The target is an acylphosphatase from an unclassified Nocardioides.

Target sequence: MSRAVEVKVSGEVQGVSFRWYAAQEAVRLELVGWIRNEPDGSVLGHFEGPTDAVEQMLAWCRDGSPSAHVSALAVRDVPLTDASDFRVDH

Starting nanobody binder, numbered sequentially along the chain: QVQLQESGGGSVQPGGSLTLSCAASGYTSSIIVMGWFRQAPGKENEGVAAISIDRGITTYADSVKGRFTISRDNAKDTVYLRMNSLKPEDTAIYYCASINRDSRTGFDYSYWGQGTQVTVSS

Predicted structure:
């Protein structure tokens, strides 16, 4: 069963390699989608794949990269996109 | 145990191309992700690209996006990095690394190759 989510990650999450570490975890979990920095200092991600893999990805986002300090996650379900890779956007 | 061996490094002029290979041996069925990293003189090791072994899901660092392509052979024992439009800033030692199912963390690479030098100079 597949699920797609959009996640806004707030806190000290830019400038700490968050997007690269998230992309590595997404690839390990066989998830597709994208991740980018937002002008307000947050990170926005789209994670799509099996429901259990998406849930593991959300759990990872609560801790974030080694140097990150995550203060909040906002999660919403979104339509599937049939993406084929995981992109790191700017 | 897994052993990783890089090959294909060398010297090339700016705008040139190279393809790196990484051959895995040993308990290769435990590998779930393979990736390429690089370290330029005086700089920290940085991730370049990664691929999941089963479904071939790929990701790239911003600095190489659109120029480099990671792929794997059908046997899933060898991973390639095709590097096009090379720039002097791509000069580095390139390392192959793997995440295996017996690793304690989901994104820490447990096994590393010895590295292969890529030099881009006019």
């Amino acid at each position: 069963m597949s699920r797609a989510v959009e996640v806004k990650v707030s806190g000290e999450v830019q400038g700490v390699s968050f997007r690269w570490y998230a992309a590595q975890e997404a690839v390990r979990l066989e998830l597709v989608g994208w991740i980018r920095n937002e002008p307000d200092g947050s990170v926005l991600g789209h994670f799509e794949g099996p429901t259990d893999a998406v849930e593991q990805m959300l759990a990872w986002c609560r801790d974030g990269s080694p140097s990150a300090h995550v203060s909040a996650l906002a999660v919403r379900d979104v339509p599937l996109t049939d993406a084929s890779d995981f992109r790191v956007d700017h | 145990q897994v052993q990783l061996q890089e090959s294909g490094g060398g010297s090339v002029q700016p705008g040139g191309s190279l393809t790196l290979s990484c051959a895995a041996s040993g308990y290769t069925s435990s590998i779930i992700v393979m990736g390429w990293f690089r370290q330029a003189p005086g700089k920290e090791n940085e991730g370049v690209a990664a691929i999941s072994i089963d479904r071939g899901i790929t990701t790239y660092a911003d600095s190489v996006k659109g120029r480099f392509t990671i792929s794997r052979d059908n046997a899933k024992d060898t991973v390639y990095l095709r590097m096009n439009s090379l720039k002097p800033e791509d000069t580095a030692i390139y390392y192959c690394a793997s995440i295996n199912r017996d690793s304690r963390t989901g994104f820490d690479y447990s096994y590393w190759g010895q590295g292969t030098q890529v030099t881009v100079s006019s």

All structures and binding effects here are computed estimates and would need confirming by experiment.

The first mutant carries M34→V in CDR1 and F107→N in CDR3. Binder M34 has no stable target contact, while F107 packs against target Y21 and W60. The edits are predicted to boost affinity, and the mutant becomes the parent sequence. V34 also makes no stable contact, N107 retains only Y21, and binder S52 stops packing against target V27. The contacts do not explain the gain, but an aromatic ring at 107 appears dispensable.

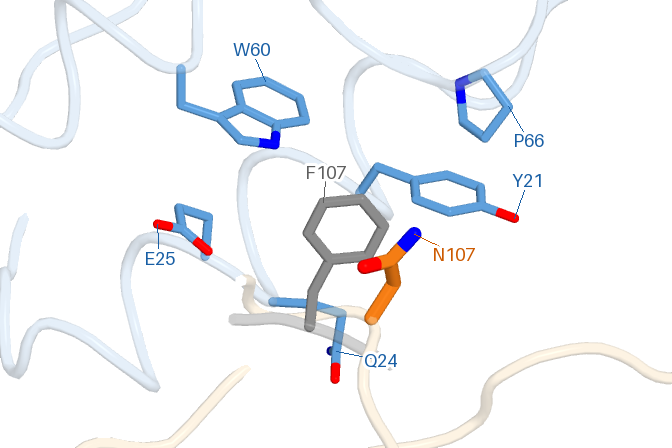
F107→N near target Y21, Q24 and W60, with the old side chain gray, the new one orange and target residues blue. Only one of the repeated predictions is pictured each time, with dashes for its possible hydrogen bonds; the text follows the consensus of the predictions, so the two can differ.

The next mutant combines S52→N and T59→A in CDR2 with S103→L in CDR3. Binder S52 hydrogen-bonds to target E30, and S103 grazes target R28. T59 packs against target A23, V27 and F86 and hydrogen-bonds to the F86 backbone. The predicted change in binding is a large decrease. N52 shifts to target V27, L103 has no stable contact, and A59 only brushes the surface. Binder R55 trades its backbone bond to target E30 for a salt bridge, and the backbone pairing of binder T58 with target F86 disappears. Threonine offers both a methyl for packing and a hydroxyl for bonding, so its removal plausibly loosens this edge.

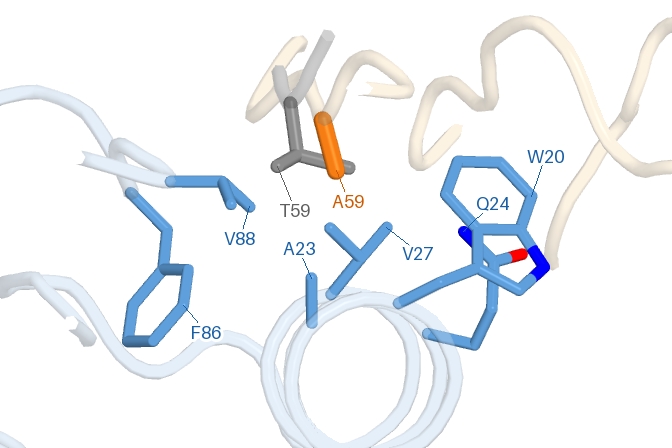
T59→A with target A23, V27 and F86.

I32→K in CDR1 is tested with R104→Y and G106→V in CDR3. Binder I32 packs against target R28, while the backbones of R104 and G106 hydrogen-bond to target R28 and E25, respectively. Binding is expected to fall far below that of the parent sequence. K32 puts a positive charge beside target R28, and both backbone bonds vanish, although binder N107 gains packing against target Q24. Repulsion and a displaced CDR3 may both contribute.

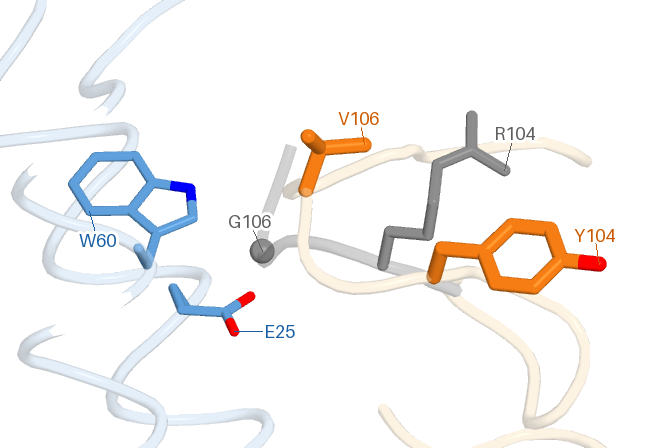
G106→V and R104→Y near target E25 and W60, with the old binder laid onto the new pose.

Another mutant pairs D54→G in CDR2 with G106→L. Binder D54 lies near the like charge of target E30, and G106 bonds to target E25. The modelled mutant associates far less readily than the parent sequence. G54 removes the repulsion and gains a backbone bond to target E30. L106 packs against target E25 and W60, but the backbone bonds from binder 104 and 106 are lost. Glycine, having no side chain, may let the loop approach the target helix closely enough to form them.

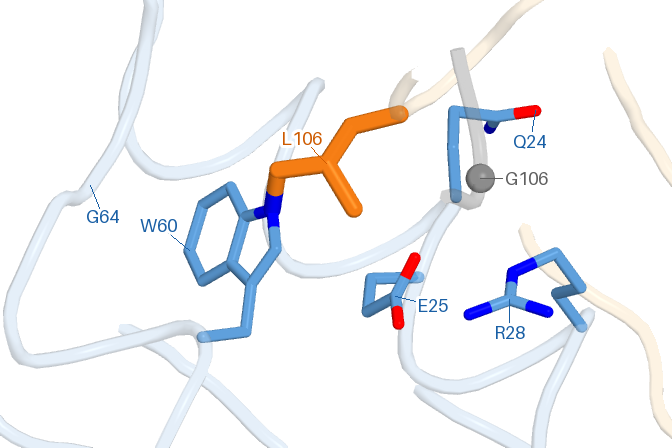
G106→L with target E25, R28 and W60.

D54→R is next combined with I99→L and N100→L in CDR3. Binder D54 faces target E30, I99 packs against target R28, and N100 has no stable contact. In the prediction this mutant looks like an improvement, and it becomes the parent sequence. R54 packs against target E30 and forms a salt bridge with it, and binder S52 also gains packing there. L99 keeps target R28, binder V33 loses it, and L100 makes no stable contact. Turning repulsion into attraction is the likeliest explanation, though the edit is not isolated.

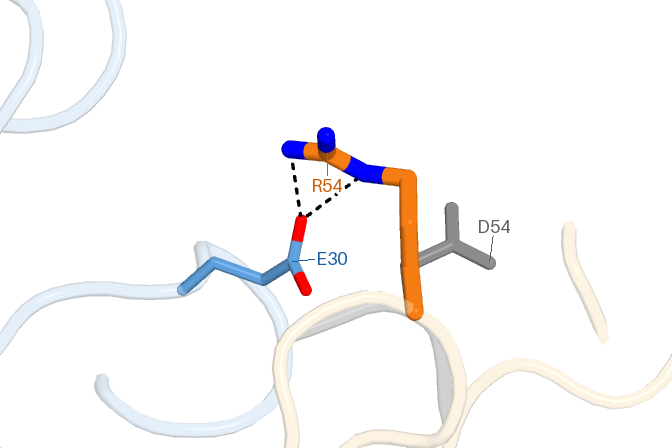
D54→R beside target E30.

The following mutant alters CDR3 with L99→G, N107→F and S110→G. Binder L99 packs against target R28 and N107 against target Y21, while S110 has no stable contact. Predicted affinity is severely compromised. F107 packs against target Y21 and Q24, and binder I32 against target R28, but neither glycine makes a stable contact. Binder V33 loses target V27, and framework K65 loses its salt bridge to target D89. Two new glycines may leave the loop too flexible, besides removing the leucine's packing.

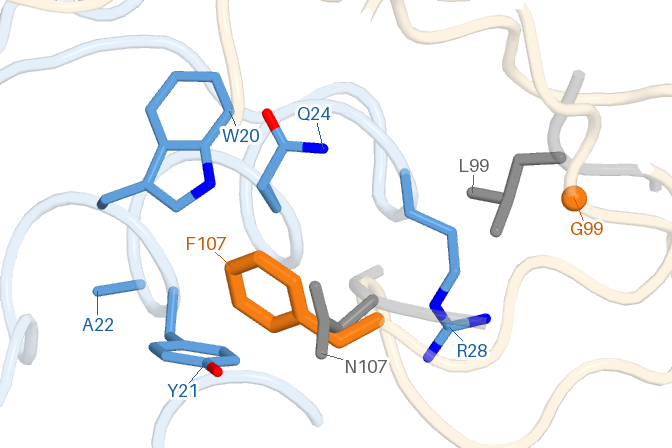
N107→F and L99→G with target Y21, Q24 and R28.

V33→I in CDR1 is tested with I51→P in CDR2 and S103→G. Binder V33 packs against target V27, whereas I51 and S103 only graze target V27 and R28, respectively. The computed result is a large drop in binding. The complex cannot be placed reliably, so new contacts are unknown. Proline lacks a backbone NH and could disturb the strand leading into CDR2.

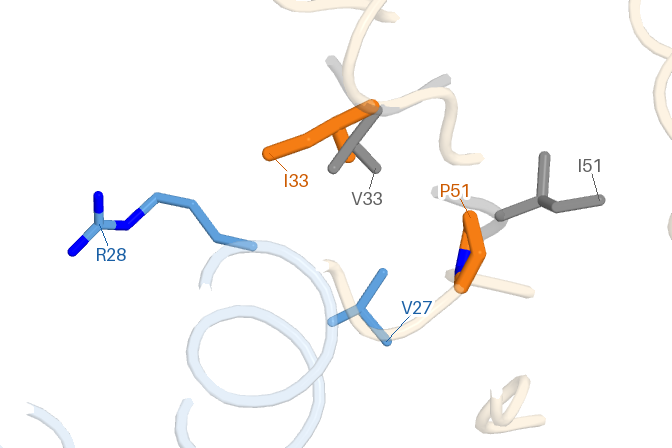
V33→I and I51→P near target V27 and R28, with the mutant laid onto the earlier design's pose.

V33→I appears again with R104→N and G106→M. Binder V33 rests on target V27, and R104 and G106 make their backbone bonds to target R28 and E25. Binding is expected to decrease sharply relative to the parent sequence. I33 packs against target V27 and R28, and M106 against target E25 and R28. However, both backbone bonds disappear, as do the contacts of binder S52 with target E30. Added bulk apparently fails to make up for the lost hydrogen bonds.

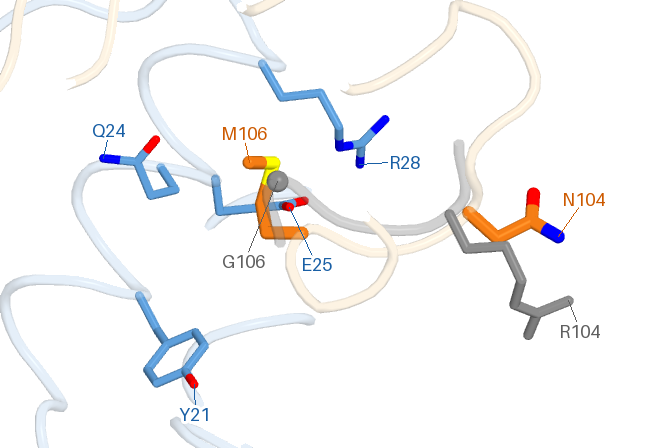
G106→M and R104→N with target Q24, E25 and R28.

R101→E and D102→S change two CDR3 residues that have no stable target contact. The mutant is predicted to associate about as readily as the parent sequence, which is retained. Neither new residue engages the target, which probably explains why the altered charges are tolerated.

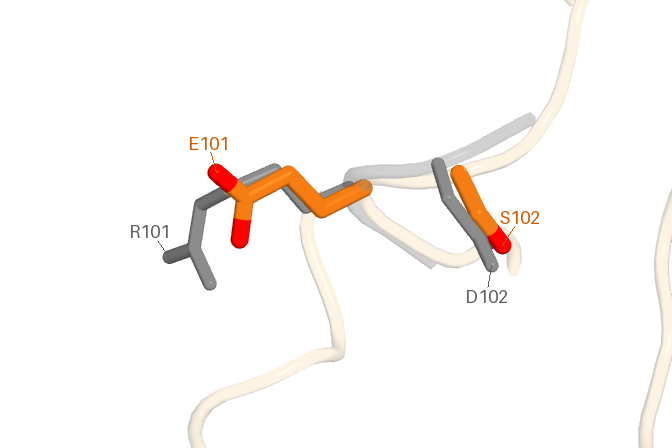
R101→E and D102→S, with no target residue close enough to be drawn.

The next mutant pairs L99→G with R101→P. Binder L99 packs against target R28, and R101 has no stable contact. By prediction, this is a large step backward. Neither new residue engages the target. Binder R104 gains a salt bridge to target D63, but the backbone bonds from 104 and 106 are lost, along with the packing of binder V33 against target V27. Both mutants containing G99 fare poorly, suggesting that leucine supports the loop, although proline may also distort it here.

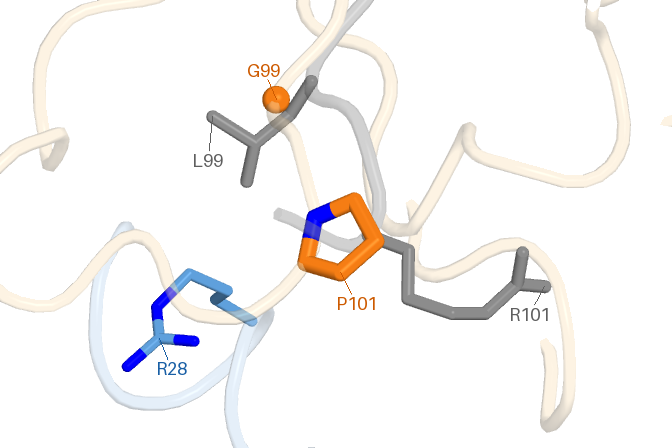
L99→G and R101→P near target R28.

S52→N returns with S103→I and G106→D. Binder S52 bonds to and packs against target E30, S103 grazes target R28, and G106 bonds to target E25. The edits reduce predicted affinity. N52 still packs against target E30 and now against V27, but its hydrogen bond again moves to the V27 backbone. Neither I103 nor D106 holds a contact. Binder V33 gains target R28, while R54 loses its packing and R55 and R104 lose their backbone bonds. Serine's short reach may suit target E30 better, and aspartate is probably a poor neighbor for the acidic target E25.

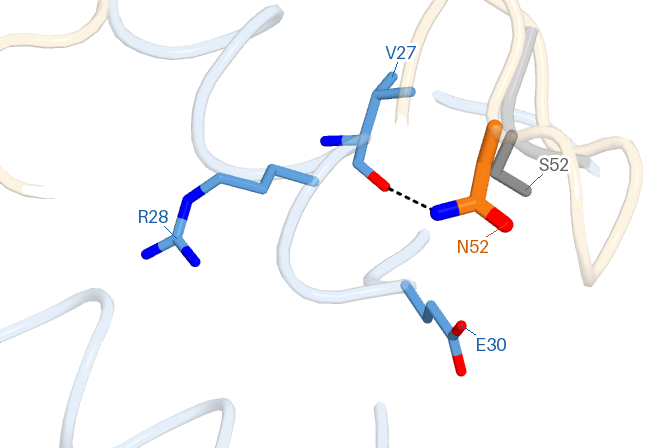
S52→N with target V27, R28 and E30.

R104→D and G106→H replace both CDR3 residues whose backbones bond to target R28 and E25. The predicted effect on binding is a steep decline. No dependable binding geometry emerges, so the cause is uncertain. The result fits the earlier suggestion that position 106 has little room for a side chain.

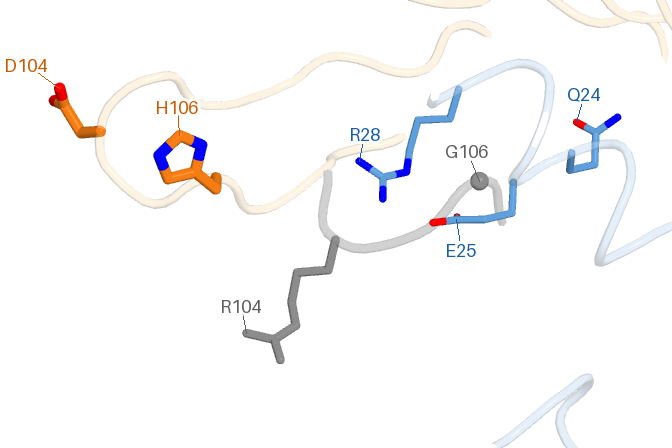
G106→H and R104→D near target Q24, E25 and R28, with the mutant laid onto the earlier design's pose.

Another mutant combines I57→V and T59→A in CDR2 with Y109→N in CDR3. Binder I57 packs against target E30, V32 and D85, T59 engages target A23, V27 and F86, and Y109 hydrogen-bonds to target Q24. Binding is expected to be much weaker than for the parent sequence. V57 keeps only target E30, A59 keeps only packing against F86, and N109 scarcely reaches Q24. Binder K65 loses target V88 and D89, and R54 loses its packing. Binder I32, V33 and F37 gain some packing, but shortening three contacting side chains probably costs more.

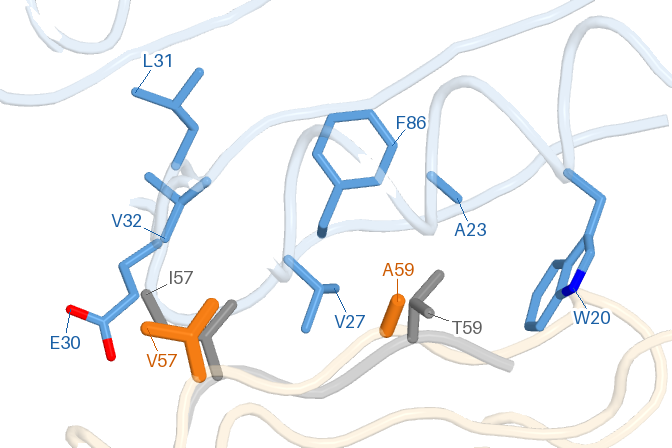
I57→V and T59→A with target A23, V27, E30, V32 and F86.

I57→F is then paired with Y109→N, altering the binder residue that packs against target E30, V32 and D85 and the one that bonds to target Q24. The mutant is modelled to associate far less readily than the parent sequence, and its position on the target is uncertain. The ring may fit poorly at 57, but N109 is shared with the preceding mutant and could itself account for the loss.

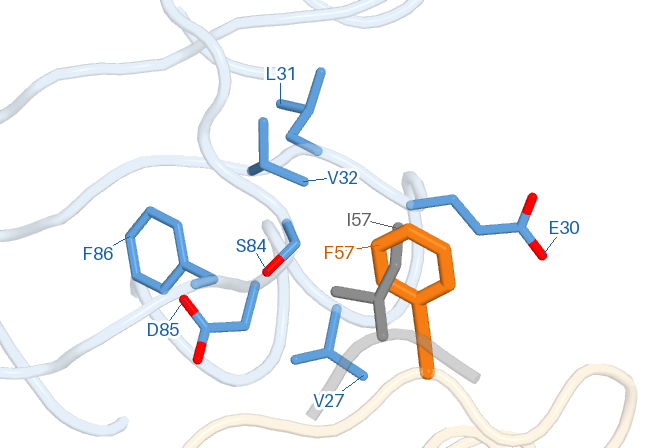
I57→F with target E30, V32 and D85.

R101→E, S103→A and T105→K all lie in CDR3. Binder R101 has no stable contact, S103 grazes target R28, and T105 grazes target E25 and R28. The prediction shows an improvement, and the mutant becomes the parent sequence. The edited positions touch the target no more than before. Elsewhere, binder N107 gains a hydrogen bond to target W20 and packing against Q24, and framework F37 packs against target W20. The benefit may come indirectly from a better-seated loop. Lysine could also complement target E25, though no salt bridge is modelled.

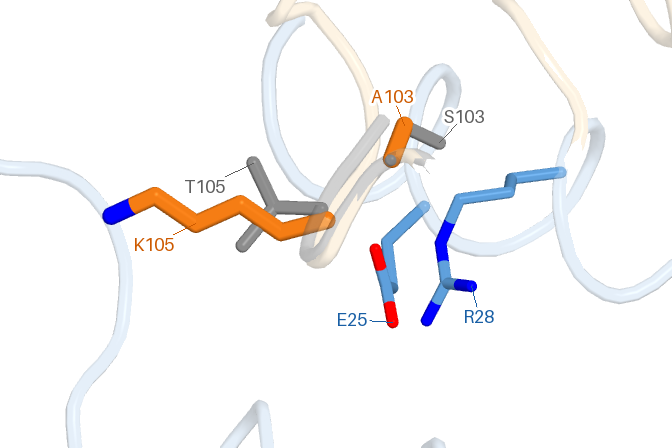
T105→K and S103→A near target E25 and R28.

S52→K and I57→M both alter CDR2. Binder S52 bonds to and packs against target E30, and I57 packs against target E30, V32 and D85. Predicted affinity is heavily compromised, and no reliable complex is obtained. Although lysine complements the charge of target E30, it may be too long for a site that serine suits. Methionine also gives up isoleucine's branched shape.

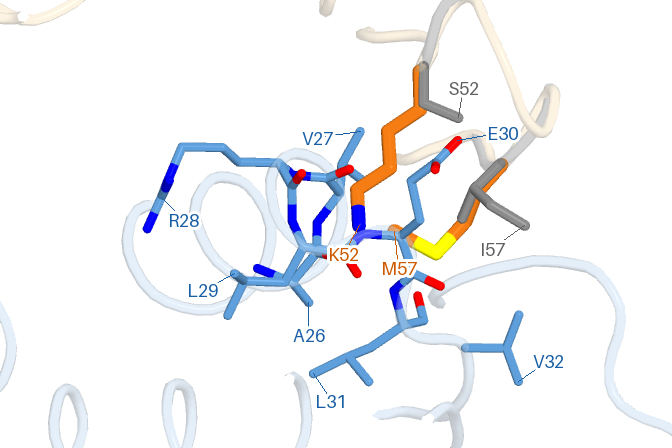
I57→M and S52→K near target V27, E30 and V32, with the mutant laid onto the earlier design's pose.

The best design carries M34→V, D54→R, I99→L, N100→L, R101→E, S103→A, T105→K and F107→N. It is predicted to bind far better than the starting nanobody, with a confidently modelled interface.

Final sequence: QVQLQESGGGSVQPGGSLTLSCAASGYTSSIIVVGWFRQAPGKENEGVAAISIRRGITTYADSVKGRFTISRDNAKDTVYLRMNSLKPEDTAIYYCASLLEDARKGNDYSYWGQGTQVTVSS

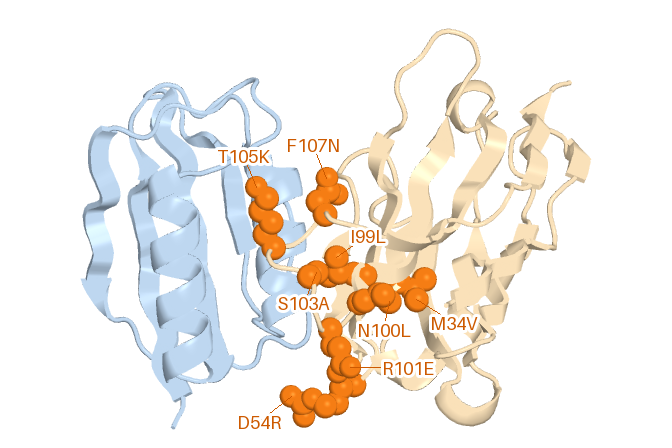
The final complex, with the target pale blue, the binder pale orange and side chains that differ from the start shown as orange spheres.

The predictions favor a binder that grips the target helix from W20 to R28 and the loops around E30 and F86, although every preference is inferred from combined edits. At target E30, they favor a small hydrogen-bonding serine at binder 52, arginines at 54 and 55, and isoleucine at 57, which also reaches target V32 and D85. Binder T59 supplies packing and a hydrogen bond at target F86, beside the backbone pairing made by T58. Framework K65 and D62 extend this edge to target V88, D89 and H90.

Along the helix, the predictions favor aliphatic side chains at binder 33 and 99 against target V27 and R28. They also favor a CDR3 that keeps R104 and G106 placed for backbone bonds to target R28 and E25. Binder N107 and Y109 provide hydrogen bonds to target W20 and Q24, with F37 packing against W20. Binder 101 and 102 tolerate changes of charge. The changes to avoid are like charges beside target E30 or R28, any side chain at binder 106, longer residues at 52, shorter ones at 59 or 109, replacement of I57, and glycine or proline where they could unsettle the loops.